Mutating a minibinder against a Paenibacillus DUF4280 protein

The target is a DUF4280 domain-containing protein from Paenibacillus, represented by this sequence: MDKQFYVVRGADIFCDCGSHSRKLNLPESHGSYVNGKPMMNELDCVPEVNISKFGICNHPSNESGETIYLISMDGQQIQGKPCLPKLLGTSWSKTKTKVKVDGQSALTTESELYCALGGTIKFASNGQQEE

The starting design is a 93-residue minibinder: SPEEELAERKAFRAIKGLLQIRNRLQGGWSPSTIERMARLIVRELKRIRRERRLGFPKFAILSPKERIIYVVLLDAEGNTVEVPFKLEEFENQ

Structure prediction before any mutation:
Amino acid sequence: MDKQFYVVRGADIFCDCGSHSRKLNLPESHGSYVNGKPMMNELDCVPEVNISKFGICNHPSNESGETIYLISMDGQQIQGKPCLPKLLGTSWSKTKTKVKVDGQSALTTESELYCALGGTIKFASNGQQEE
Amino acid sequence: SPEEELAERKAFRAIKGLLQIRNRLQGGWSPSTIERMARLIVRELKRIRRERRLGFPKFAILSPKERIIYVVLLDAEGNTVEVPFKLEEFENQ
């Protein structure tokens, strides 16, 4: 089984309507590891625990909150309505159901989450690379 | 270190820019007030980064309604952390 397929803590995730990618958070390991890094499971989709906000949400239906302003460390400036994710369902989809991490299906680079506004959250990396 | 100094300058420019935006929206601050607030926020950010062992800043967010600047960084385990700076705590120093 290809170890590159599995997601570990710190994987890059993005929303196709969001302005910024984020690291997938895992405050406490589930106890399963790939190359010493903690694996994640289908329930690791809790806003403000696992899933950070993706900055500004550019989805046309987004009427969330007041305008916020963002400046990156390289000086790029954007503004818009904030990402306030309301996730559809209670788990990641497209998980590896035959591999369990703490009794739940393992997250993979093919796994997805869906936002109620219509955005899709996907992986840009598996998290296994050092930073 | 040169890397710490560069990161500090980048954070200062980003935070100052957000304060300038807030001032254009609502007013009430002189250019010297904005400069002082940015320096104070960067100094407090530096203290927090050392205490919590946080990495280099990635970007900053102004929420005008909340009157907060959030600075986004990674902790030592690679988790995303948002550090809030309430603007009212820096306006009169």

The site centers on a target strand running from I68 to S72. The binder's first strand pairs with it through backbone hydrogen bonds, while its first helix covers target residues Y69, I71 and M73. Nearby target loops present R9, H20, R22, K23, N25 and L26. All structures and binding outcomes here come from computation, not experiment.

Each mutant is compared with the template, the best design so far, which at first is the starting sequence.

What does L18A do to a helix position that rests against target Y69 and I71? The mutant comes out far ahead in the prediction and becomes the template. Alanine only grazes I71, and binder I21 now reaches that residue, although some contacts disappear, including binder K58's backbone hydrogen bond to target M73. Leucine may have crowded the helix against the target, but the contacts alone do not explain so large a gain.

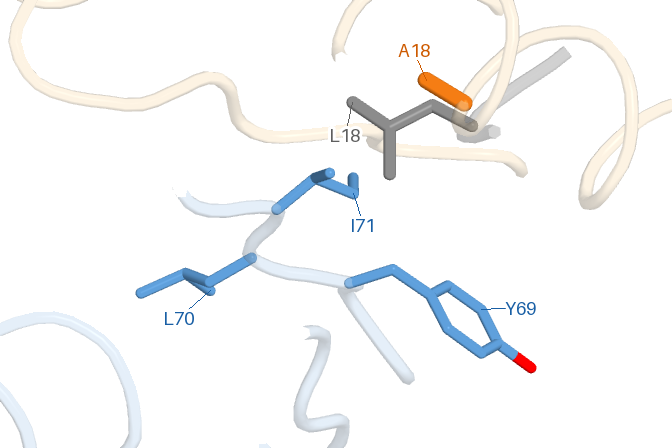
L18A beside target Y69, L70 and I71, with the old side chain in gray, the new one in orange and target residues in blue. These views use one predicted model apiece and draw its polar contacts as dashes; the discussion ignores those that don't recur across predictions.

How about K58L, at a first-strand lysine that now just brushes target M73? It ranks about level, so lysine stays. Leucine makes equally little contact, suggesting that neither side chain contributes much.

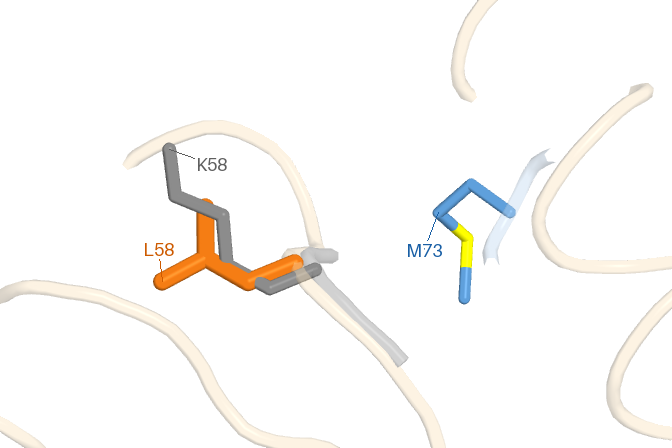
K58L near target M73.

Binder E77, in a loop, forms a salt bridge and a backbone hydrogen bond with target R9. What happens with E77N? Predicted binding hardly changes, and the template stands. Asparagine keeps the backbone bond and lies against R9, so the salt bridge seems dispensable.

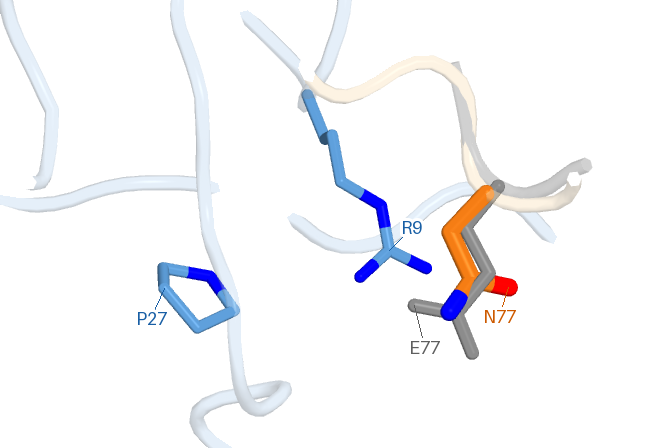
E77N with target R9 and P27.

In the binder's third strand, N79 touches target N25 and hydrogen-bonds to the backbone of L26. How does N79I fare? It underperforms in silico and is dropped. Isoleucine still meets N25, but its side chain cannot form hydrogen bonds, which is the likely cost. Binder E77 also loses its backbone bond to target R9, and binder E82 its salt bridge to target R22.

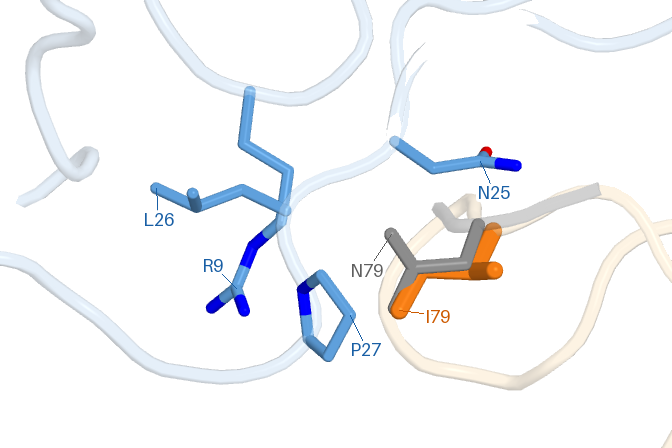
N79I among target R9, N25, L26 and P27.

What follows from F59D, which replaces a first-strand ring lying against target H20, R22 and L70? This mutant is expected to be a stronger binder and becomes the template. Aspartate forms a salt bridge with R22, taking over from binder E82, and binder T80 gains a hydrogen bond to the backbone of target K23. A negative charge probably suits the arginine better than an aromatic ring does.

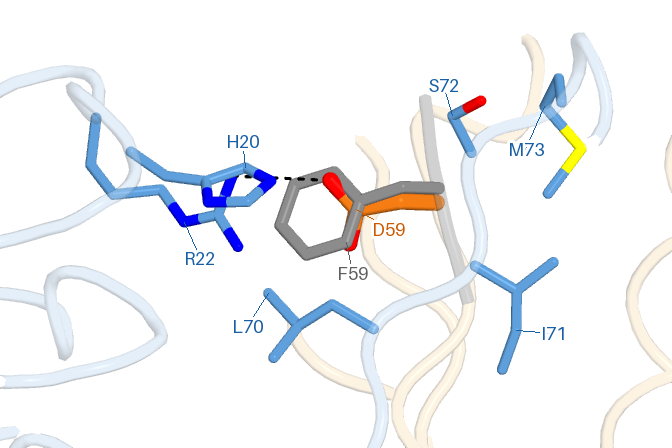
F59D with target residues including H20, R22 and L70.

Helix residue I21 contacts target Y69, I71 and Q77. Does I21T make a difference? The prediction is essentially a tie, and isoleucine remains. Threonine keeps Y69, gives up I71 and hydrogen-bonds to Q77, while binder A18 settles against I71. These gains and losses may cancel.

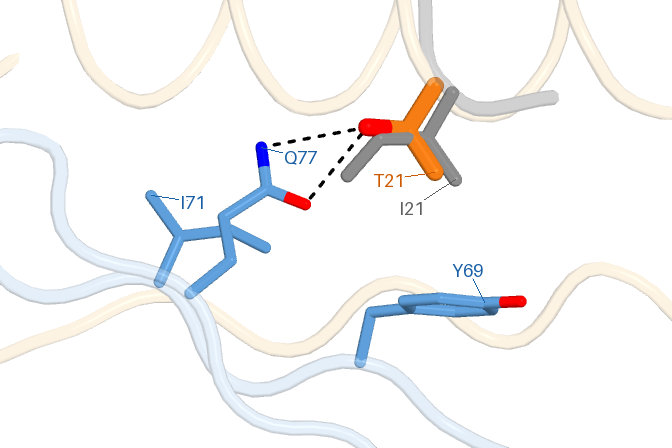
I21T facing target Y69, I71 and Q77.

What about L74D, where a second-strand leucine leans on target K23? It ranks higher and joins the template. Aspartate still touches K23, and binder V72 and T80 now contact target R22. No salt bridge to K23 appears, but general attraction to this positive patch could help. So could the loss of a close approach between two negative residues, binder E66 and target E66.

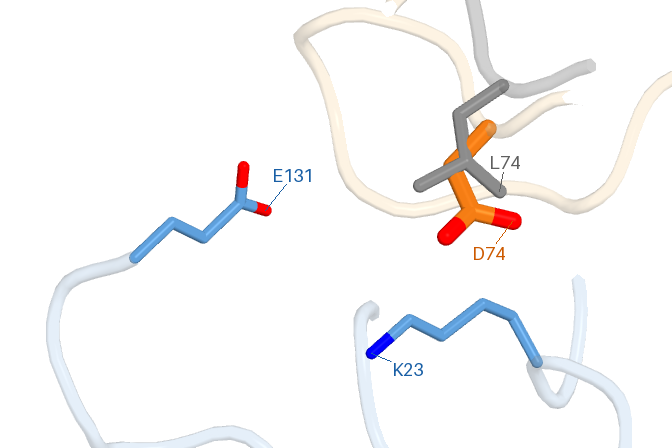
L74D with target K23 and E131.

Helix residue A11 only skims target M73. How does A11E compare? It performs about the same in silico and is not kept. Glutamate also makes minimal contact, as might be expected at the rim of an interface.

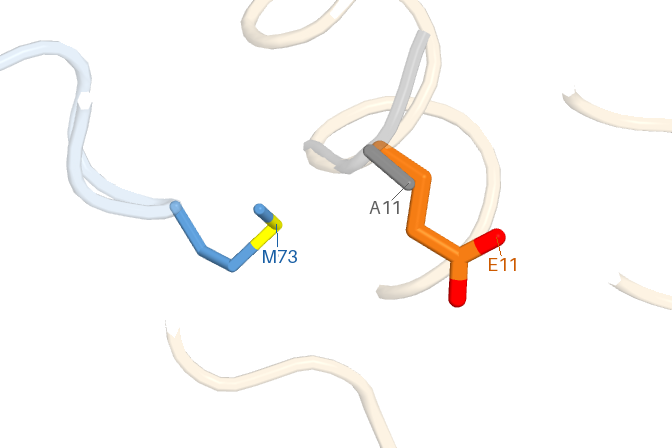
A11E near target M73.

Its neighbor K10 sits against target M73, so what does K10M do? The ranking barely shifts, leaving the template as it is. Methionine keeps that contact, though binder I21 loses touch with target Q77. Lysine's hydrocarbon stem presumably offers enough nonpolar surface already.

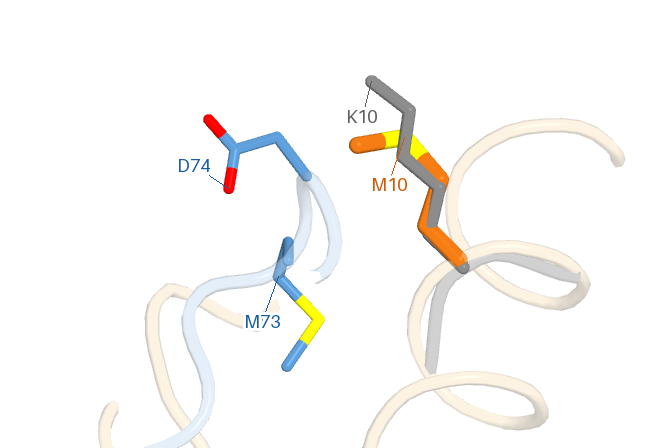
K10M beside target M73 and D74.

Binder A60 pairs backbone to backbone with target I71. What is the effect of A60W? The mutant is comparable by the score, so alanine stays. Tryptophan preserves the pairing and reaches target M73, but binder A14 loses its contacts with I71 and M73, and binder K58 loses the backbone bond to M73 that it has since regained. The ring appears to trade old contacts for new.

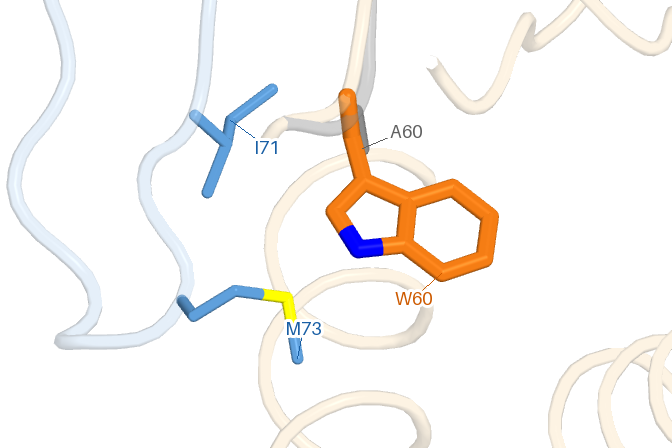
A60W with target I71 and M73.

Along the same strand, L62 meets target Y69 through both side-chain contact and backbone pairing. Where does L62M land? It draws level in the prediction and is set aside. Methionine retains only the pairing, suggesting that the backbone matters most here.

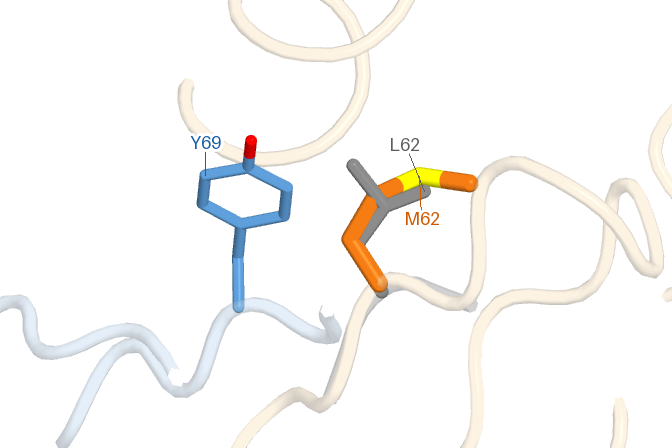
L62M next to target Y69.

Third-strand residue T80 touches target R22, hydrogen-bonds to K23's backbone and uses its own backbone to bond with N25. What does T80H change? Expected binding is similar, and threonine stays. Histidine loses the K23 bond but keeps the N25 bond and lies against target R22, K23 and S52, which may compensate.

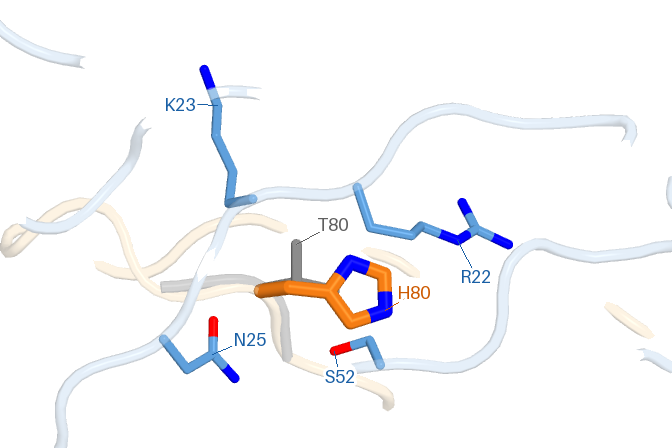
T80H among target R22, K23, N25 and S52.

And T80Q, starting from those same threonine contacts? It too ranks alongside the template without replacing it. Glutamine keeps the bonds to K23 and N25 while leaning on K23 instead of R22. The backbone bond to N25 survives in both mutants, perhaps explaining the tolerance.

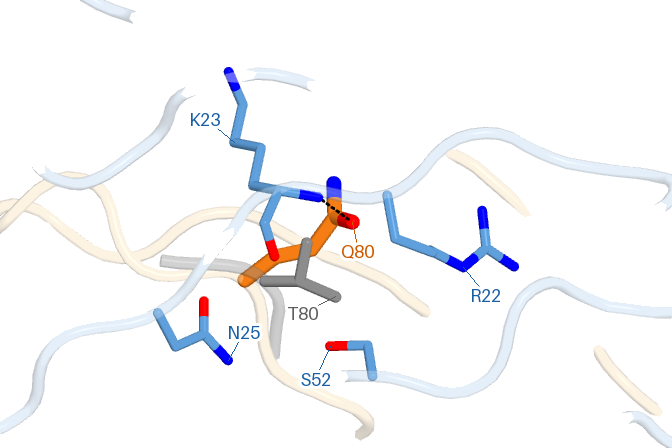
T80Q among target R22, K23, N25 and S52.

In the current template, K58 pairs with the backbone of target M73 and sits near the like charge of target R22. How does K58W do? It falls far behind in the prediction and is discarded. Tryptophan keeps the pairing and touches target K23, but binder V72 and T80 both lose R22. Since leucine is tolerated on an earlier template, the bulky ring is a likelier cause than the missing charge.

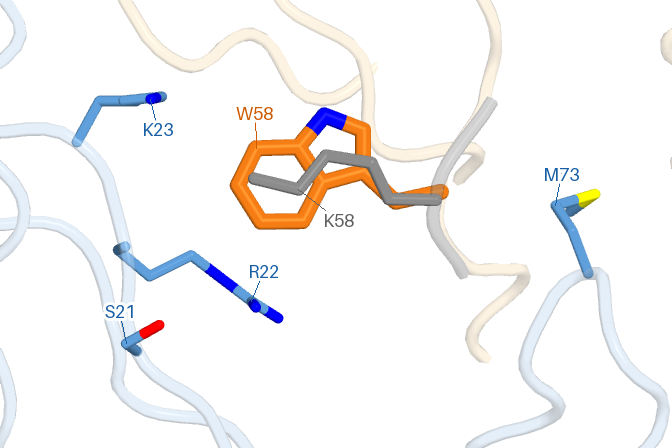
K58W with target S21, R22, K23 and M73.

What does N79V do at the asparagine that contacts target N25 and bonds to L26's backbone? The mutant is expected to be a much weaker binder, so asparagine remains. Valine touches N25 but loses the L26 bond, while binder E77 loses its backbone bond and packing with target R9, and binder V72 loses target R22. As with isoleucine, the missing polar side chain probably loosens this end of the interface.

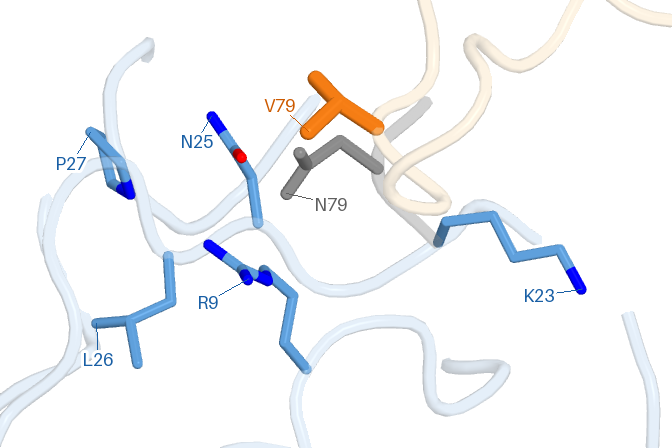
N79V with target R9, K23, N25, L26 and P27.

Binder loop residue K65 rests against target E66. What comes of reversing its charge with K65E? The result in silico is much the same, and the template is unchanged. Glutamate maintains the contact despite the like charges, perhaps because water screens the repulsion.

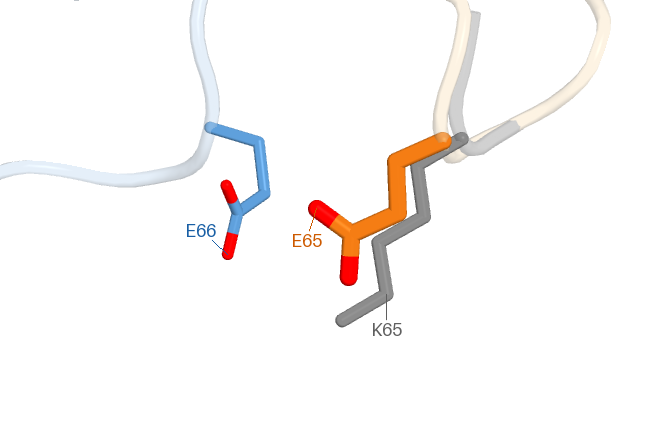
K65E beside target E66.

The best design overall carries L18A, F59D and L74D, and ranks far above the start in the prediction: SPEEELAERKAFRAIKGALQIRNRLQGGWSPSTIERMARLIVRELKRIRRERRLGFPKDAILSPKERIIYVVLDDAEGNTVEVPFKLEEFENQ

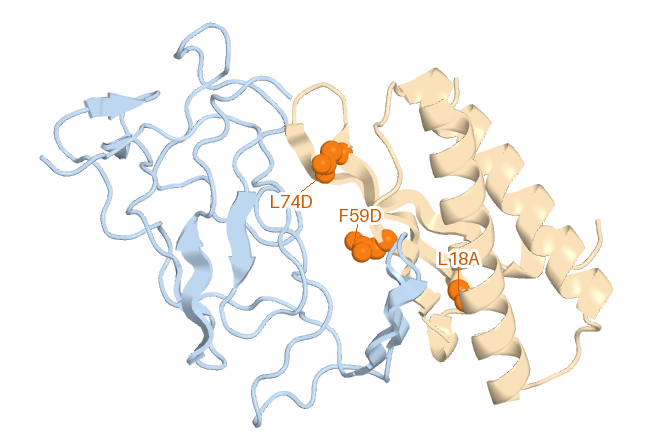
The final complex, with the target in pale blue, the binder in pale orange and side chains that differ from the start as orange spheres.

Against this target, the predictions favor a binder strand whose backbone at positions 58, 60 and 62 pairs with target M73, I71 and Y69, with nonpolar I61 covering target I68 and L70. The binder's helix supplies further nonpolar surface through K10, A14, I21 and L25, and a small alanine is much preferred to leucine at 18.

Toward the target's loops, the predictions favor polar side chains: aspartate at binder 59 facing target H20 and R22, aspartate at 74 beside target K23, and asparagine at 79 to bond with the backbone of target L26. Binder position 80 accepts threonine, histidine or glutamine, each keeping its backbone bond to target N25. The choices to avoid are tryptophan at 58 and branched nonpolar residues at 79.